The target was a bacterial response regulator receiver protein.

Target sequence: MSGENGGQVNGGQDGGQNVRTERQPQGRTRVLILDDEPIVCKRLKPAFQKAGYDVETFTDSGAALARVEEAPFDIVITDLKMEGTDGLEFLKRVKARRPETGVIVITGFATLETARESFREGAFDFVAKPFKLKDILDTVARMQQGASKGTATGAGS

Starting binder sequence: MALREALLRRYPPRNPEYRRAHERFFRAKRRAEANFPDRASRAYREARRRIMLRLLDELIAIERAQ

Modelled complex:
Amino acid sequence: MSGENGGQVNGGQDGGQNVRTERQPQGRTRVLILDDEPIVCKRLKPAFQKAGYDVETFTDSGAALARVEEAPFDIVITDLKMEGTDGLEFLKRVKARRPETGVIVITGFATLETARESFREGAFDFVAKPFKLKDILDTVARMQQGASKGTATGAGS
Amino acid sequence: MALREALLRRYPPRNPEYRRAHERFFRAKRRAEANFPDRASRAYREARRRIMLRLLDELIAIERAQ
Repeated sequence: MSGENGGQVNGGQDGGQNVRTERQPQGRTRVLILDDEPIVCKRLKPAFQKAGYDVETFTDSGAALARVEEAPFDIVITDLKMEGTDGLEFLKRVKARRPETGVIVITGFATLETARESFREGAFDFVAKPFKLKDILDTVARMQQGASKGTATGAGS
Repeated sequence: MALREALLRRYPPRNPEYRRAHERFFRAKRRAEANFPDRASRAYREARRRIMLRLLDELIAIERAQ
């Protein structure tokens, strides 16, 4: 009866995971993906959704930043090479807003200096294009493991 | 390709300078794991981040000296 809140837009908040009720309902890990190449977003979104994540994708950094300011994300995956845009600035803003958010950088513009700058600004990991979907999924899984396994001190990893 | 894997491929330990940089990285990582048993903790993540930064700084310096 109230299952119709399963509207894919943003419905499902309460109804999705806890309708079974025997296991502890938990909001899914929320992932934001920012890459100005739509094909990257189109590849990553279904893969992460299939792995059990709540996923939002953006090709525009301004829209992605506005979204981060509206709602918390556990994981952000971002490209740095976007024309005239501030992928590094986006990373800075995400971490300033919520230090707990794990940020993974994926870029085809990979240099030692670019990787160094990303880690200086708080990135958890840096992945060069081309990449396999499995590698990104594995990186994200590593970011989360400790939070559920050894410590309750609220850090993804 | 994850960064660590990419660095090992691009800067292989066959070269003695790269090998020493990678060895310092691995030693520091093991020490951090011993000091911070919870790998999800903020403290471990910060230690890991600093260790990666040191490796990158070292590789950049080696590359510039060549």

All structures and outcomes described here were computational predictions, not laboratory measurements.

The first variant combined the binder changes p.Met1Gly, p.Arg39Leu, p.Arg48Asp and p.Leu53Lys, and was predicted to bind far more weakly than the starting design, which remained the current lead. It could not be placed reliably on the target. In the third helix, Arg48 had formed a salt bridge with target Asp125, and Leu53 had rested against target Arg116, Phe119 and Arg120. Aspartate and lysine at these positions may each have faced like charges.

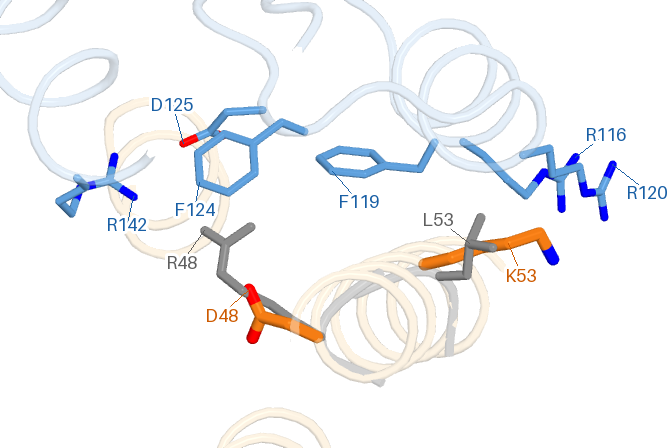
Changes p.Leu53Lys and p.Arg48Asp, overlaid on the earlier pose near target Arg116, Phe119, Arg120 and Asp125, with old side chains gray, new ones orange and target residues blue. Only one of the repeated predictions is pictured each time, with dashes for its possible hydrogen bonds; the text counts only contacts that most of the models share.

The change p.Leu53Ile was expected to strengthen the complex, and this variant became the current lead. Ile53 gave up target Arg116 but kept Phe119 and Arg120, while binder Asp57 gained a salt bridge to target Arg120. The β-branched side chain may have preserved hydrophobic contact while accommodating that pairing.

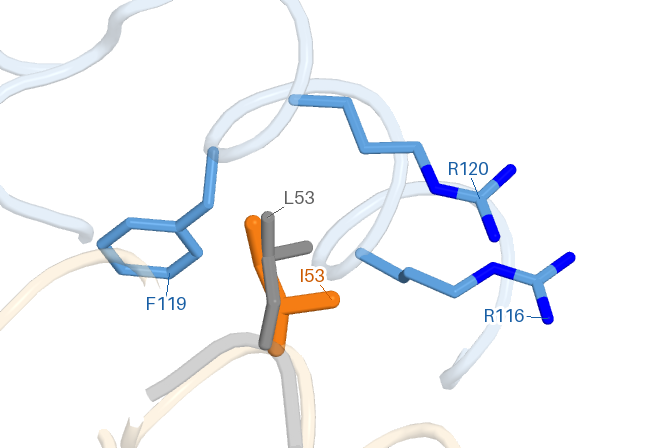
Change p.Leu53Ile beside target Arg116, Phe119 and Arg120.

With p.Met1Phe, p.Leu7Arg and p.Ile53Ala, predicted binding was severely compromised, and the variant was discarded. No dependable pose emerged. Met1 had made backbone hydrogen bonds to target Ala128 and Pro130, and Leu7 had grazed target Leu112. Alanine was probably too small to replace Ile53 against target Phe119, although its effect was not isolated.

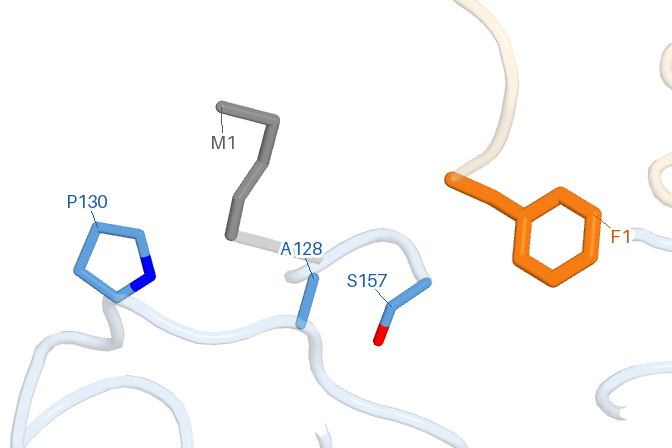
Change p.Met1Phe, overlaid on the earlier pose near target Ala128 and Pro130.

Together, p.Glu33Arg, p.Arg45Lys and p.Arg54Gln improved modelled binding and were carried forward. Lys45 kept the hydrogen bond to the backbone of target Met143 but lost the arginine's packing against Phe124 and Met143. Positions 33 and 54 made no stable target contact before or after, so the contacts did not explain the gain.

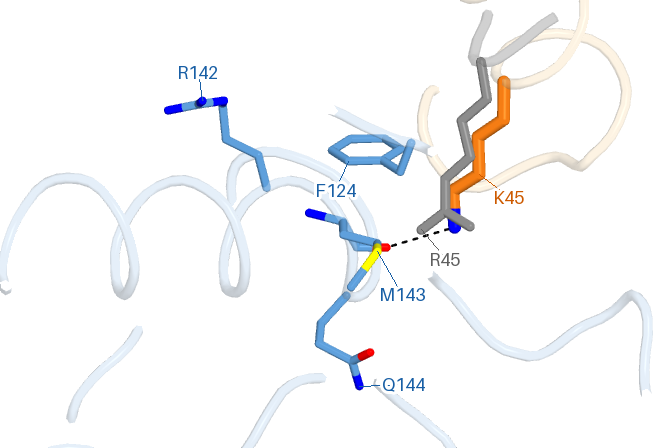
Change p.Arg45Lys near target Phe124 and Met143.

A variant carrying p.Ala2Gly, p.Leu59Gln and p.Ile60Leu was expected to form a much weaker complex and was not kept. Positions 59 and 60 still touched target Leu112, but the binder moved, and Leu3 lost its backbone hydrogen bond to target Phe126. Polar glutamine may have suited Leu112 poorly, and glycine may have loosened the N-terminus.

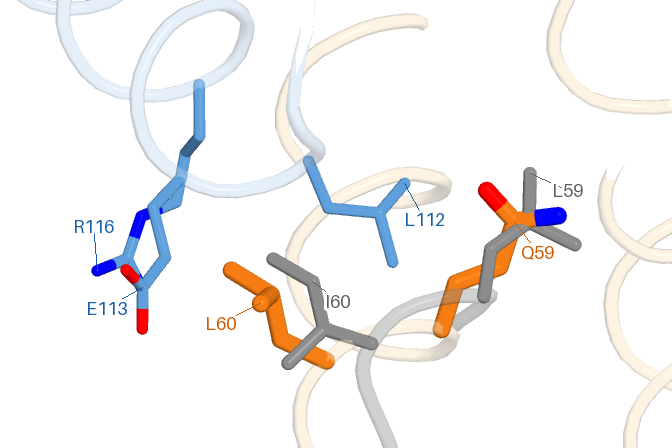
Changes p.Ile60Leu and p.Leu59Gln beside target Leu112, Glu113 and Arg116.

When p.Asp57Glu was made alone, predicted binding was essentially unaffected, and the current lead stood. Aspartate had formed salt bridges with target Arg116 and Arg120. The longer glutamate kept the Arg120 bridge and lay against Arg116 instead, apparently an even exchange.

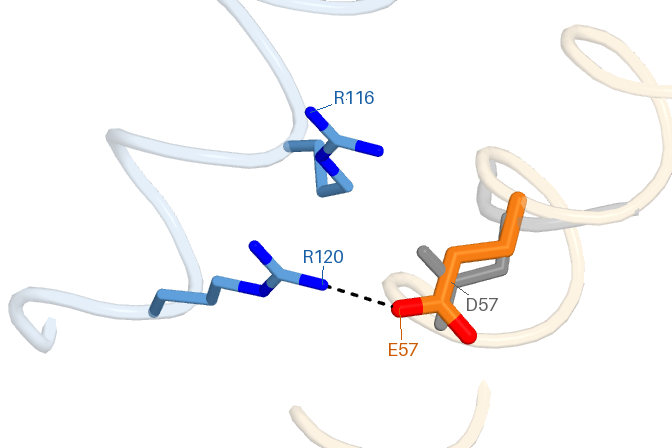
Change p.Asp57Glu with target Arg116 and Arg120.

Combining p.Phe26Lys, p.Arg39Leu and p.Asp57Glu left modelled binding about the same, and none was adopted. Glu57 behaved as before, position 26 had no lasting target contact, and loop position 39 lost only a marginal one with target Gly146.

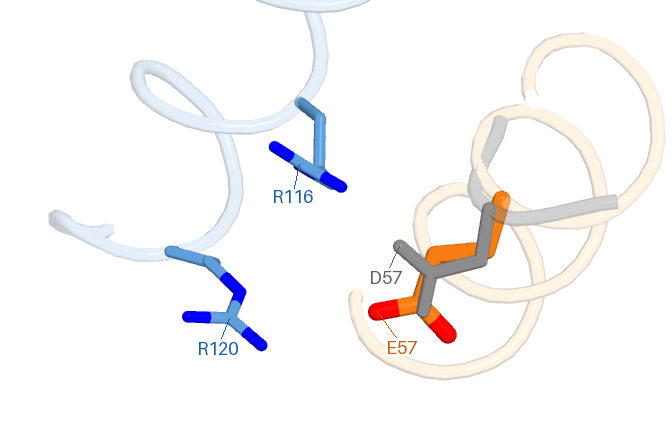
Change p.Asp57Glu beside target Arg116 and Arg120.

The changes p.Met1Leu, p.Leu3Val and p.Tyr11Val were expected to weaken the complex and were set aside. The binder shifted and all three positions disengaged. Met1 had bonded to the backbone of target Ala128 and Pro130, Leu3 had engaged target Phe119 and Phe126, and Tyr11 had covered target Leu112. The valines may have been too short to reach these hydrophobic partners.

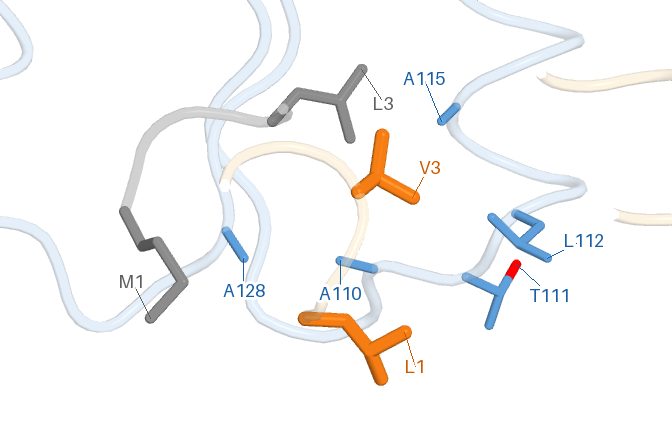
Changes p.Leu3Val and p.Met1Leu near target Leu112, Ala115 and Ala128, with the earlier binder overlaid on the new pose.

With p.Ala2Leu, p.Ala34Arg, p.Ala40Gly and p.Asp57Glu, predicted binding improved, giving a new current lead. Leu2 pressed against target Asp135, which alanine had only brushed, although Leu3 lost its backbone bond to target Phe126. Position 34 stayed clear of the target, position 40 remained peripheral, and Glu57 had been neutral alone. Leu2 was therefore a plausible but unproven contributor.

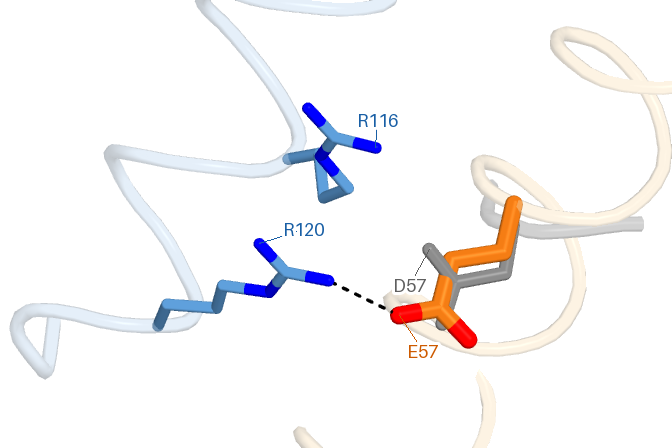
Change p.Asp57Glu near target Arg116 and Arg120.

The set p.Leu3Ile, p.Ala6Leu and p.Arg39Leu increased modelled affinity and was incorporated into the current lead. Ile3 left target Phe119 but stayed against Phe126 and restored the backbone bond to it. Leu6 lightly reached target Ala110 and Ala128, while Leu39 remained marginal. Binder Leu56 gained contact with target Leu112, and Arg64 lost its salt bridge to target Glu113. Better seating of the first helix may have contributed.

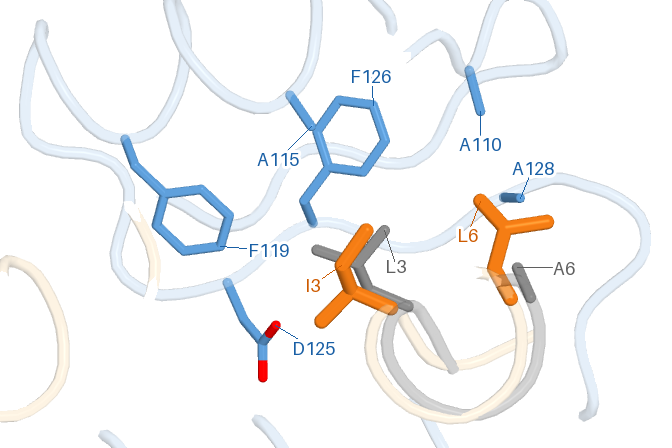
Changes p.Leu3Ile and p.Ala6Leu near target Ala110, Phe119, Phe126 and Ala128.

Introducing p.Met1Phe, p.Tyr11Met, p.Arg48Met and p.Arg49Thr was expected to weaken the complex greatly, and the variant was dropped. Met48 lacked the arginine's salt bridge to target Asp125 and hydrogen bond to the Phe124 backbone, while Thr49 lost the bond to the backbone of target Phe119. The binder moved, and positions 1, 3 and 11 lost their previous partners. Neither arginine replacement offered a long hydrogen-bond donor, which may have mattered.

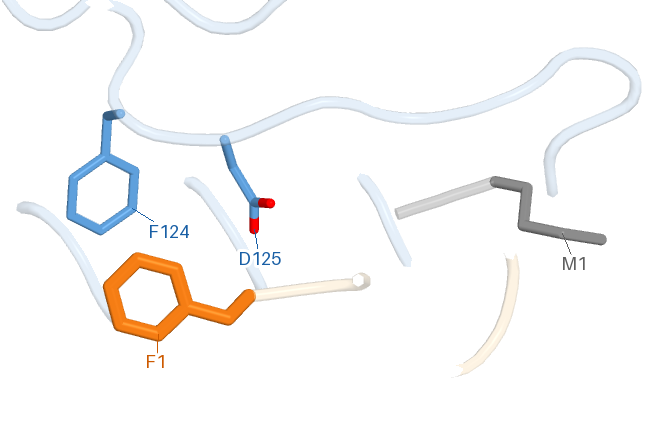
Change p.Met1Phe near target Phe124 and Asp125, with the earlier binder overlaid on the new pose.

When p.Ile3Leu, p.Asn35Arg and p.Arg50Gln were made, predicted binding hardly changed, and the current lead was retained. Leu3 traded the backbone bond to target Phe126 for broader packing across Ala115, Phe119 and Phe126. Positions 35 and 50 stayed off the interface. Either isomer thus seemed acceptable at position 3.

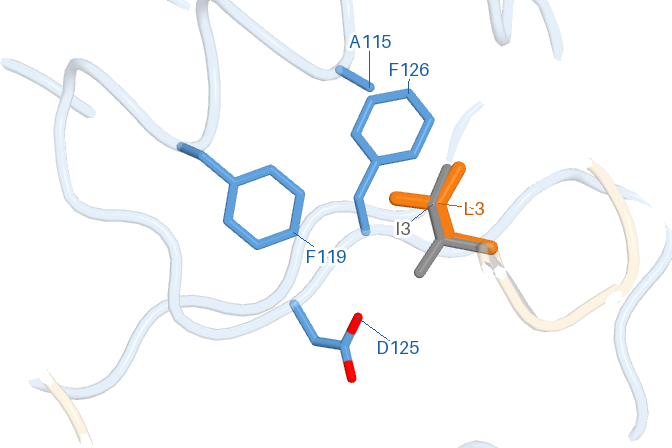
Change p.Ile3Leu beside target Ala115, Phe119 and Phe126.

The change p.Leu56Ile lowered modelled affinity and was not adopted. Isoleucine met the same target residues, Leu112, Ala115, Arg116 and Phe119. However, binder Leu59 lost target Leu112, Ile60 lost target Glu113, and Lys45 lost a hydrogen bond to the backbone of target Gln145. Branching nearer the backbone may have disturbed the fit of the third helix at this central position.

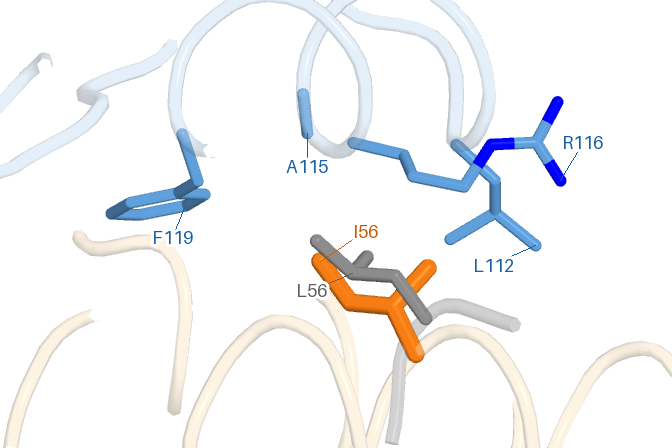
Change p.Leu56Ile among target Leu112, Ala115, Arg116 and Phe119.

A variant with p.Arg48Tyr, p.Arg49Leu and p.Leu59Phe was expected to form a far weaker complex and was discarded. Tyr48 contacted the target's C-terminal tail in place of Phe124 and Asp125. Leu49 still touched target Phe119 but could not hydrogen-bond to its backbone, and Phe59 stayed on target Leu112. Added nonpolar contact apparently did not compensate for the arginines' polar interactions.

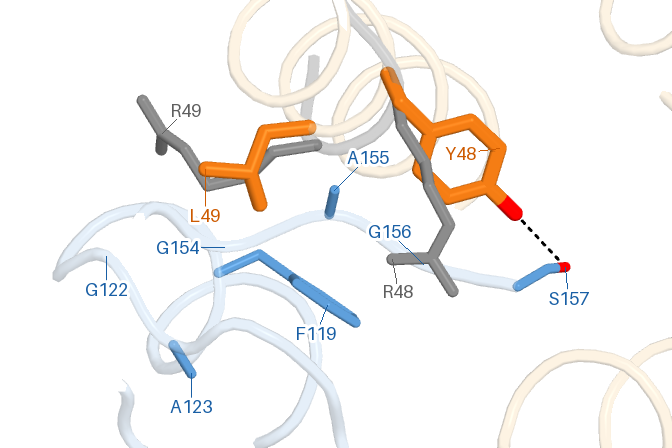
Changes p.Arg49Leu and p.Arg48Tyr near target Phe119, Gly122 and Gly154 to Ser157.

With p.Arg48Ser, p.Arg49Leu and p.Ile53Val, predicted binding was compromised, and the current lead stood. The binder repositioned, and Ser48 bonded to the backbone of Thr153 in the target's tail. Leu49 and Val53 kept their packing partners, but the salt bridge to target Asp125 and the bonds to the Phe119 and Phe124 backbone were absent, again suggesting a role for the arginines.

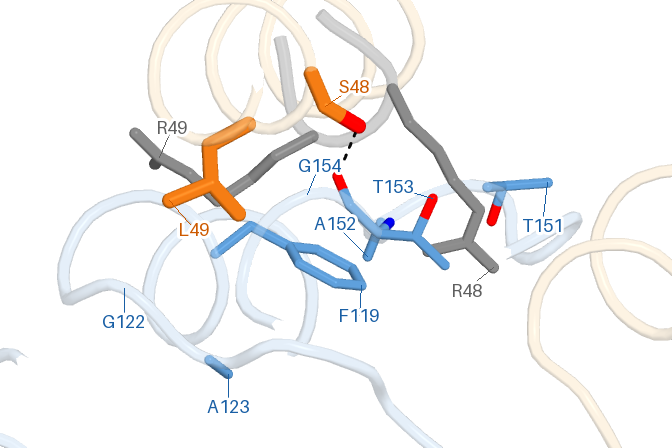
Changes p.Arg49Leu and p.Arg48Ser near target Phe119, Gly122 and Thr153.

The combination of p.Leu2Ile, p.Arg10Tyr and p.Leu59Phe reduced modelled affinity and was not kept. Ile2 added contact with target Val127, but Tyr10 lost the arginine's hydrogen bond to the backbone of target Ala110. Phe59 touched target Leu112 while binder Leu56 no longer did. Either the missing bond or crowding by the ring could have contributed.

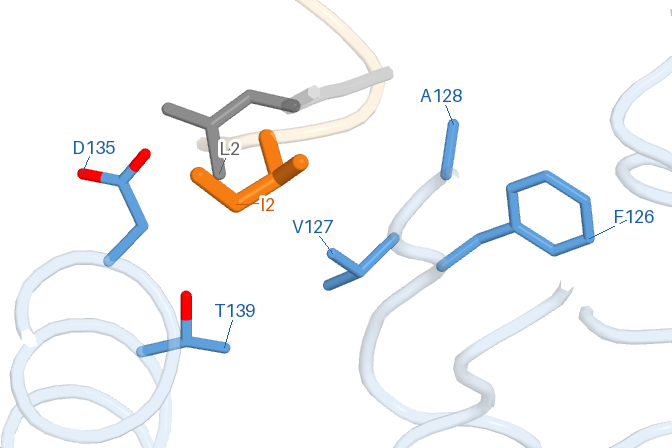
Change p.Leu2Ile near target Val127 and Asp135.

The changes p.Met1Phe, p.Arg10Ile and p.Glu63Ile were expected to weaken the complex sharply and were not retained. In an altered pose, Phe1 lay against target Phe119 and Phe126 instead of bonding to Ala128 and Pro130, and binder Ile3 lost Phe126. Ile10 exchanged the bond to target Ala110 for packing on Leu112, while position 63 remained marginal. The aromatic ring may have pulled the N-terminus out of register.

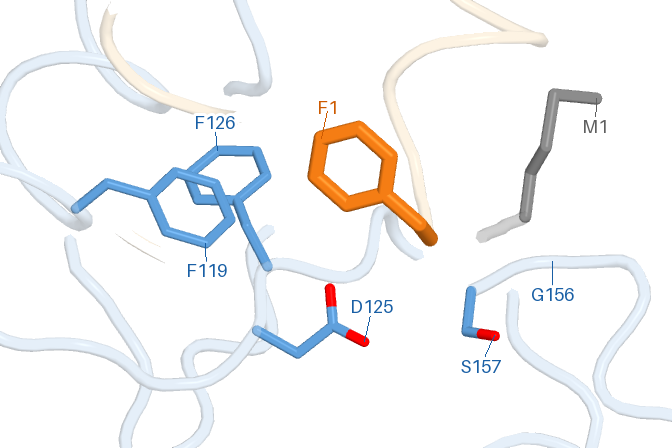
Change p.Met1Phe near target Phe119 and Phe126, with the earlier binder overlaid on the new pose.

The best design overall was the current lead established by p.Leu3Ile, p.Ala6Leu and p.Arg39Leu. It also carried p.Ala2Leu, p.Glu33Arg, p.Ala34Arg, p.Ala40Gly, p.Arg45Lys, p.Leu53Ile, p.Arg54Gln and p.Asp57Glu. It was predicted to bind far better than the starting design, through a confidently modelled interface.

Final binder sequence: MLIRELLLRRYPPRNPEYRRAHERFFRAKRRARRNFPDLGSRAYKEARRRIMIQLLEELIAIERAQ

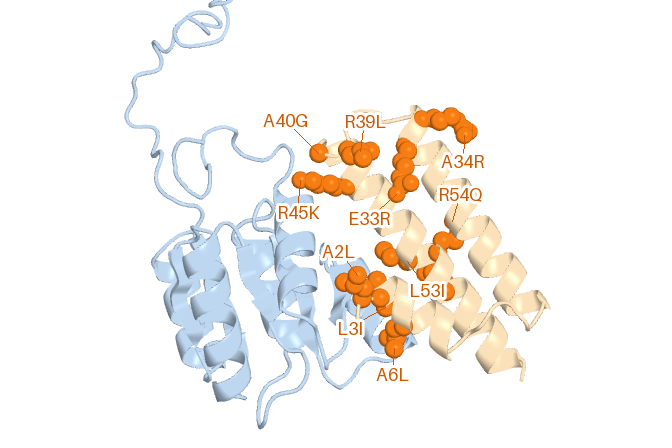
The final complex, with the target pale blue, the binder pale orange and side chains differing from the start shown as orange spheres.

Overall, the predictions favored a binder whose third helix laid aliphatic side chains (Met52, Ile53, Leu56, Leu59 and Ile60) along the target surface formed by Leu112, Ala115, Arg116 and Phe119. Shape mattered, since single changes favored isoleucine at position 53 but leucine at 56. Around this core, the preferred designs had arginines at 48 and 49, reaching target Asp125 and the backbone of Phe124 and Phe119, and either acidic residue at 57, facing target Arg120. They also had an N-terminus paired with the target backbone through Met1, leucine or isoleucine at 3 against target Phe126, Arg10 bonded to target Ala110, and Tyr11 on target Leu112.

The predictions disfavored replacing Met1, Arg10, Tyr11, Arg48 or Arg49, placing small or charged residues at 53, and putting polar or aromatic residues at 59. Those changes were tested only in combination, so their individual costs remained uncertain.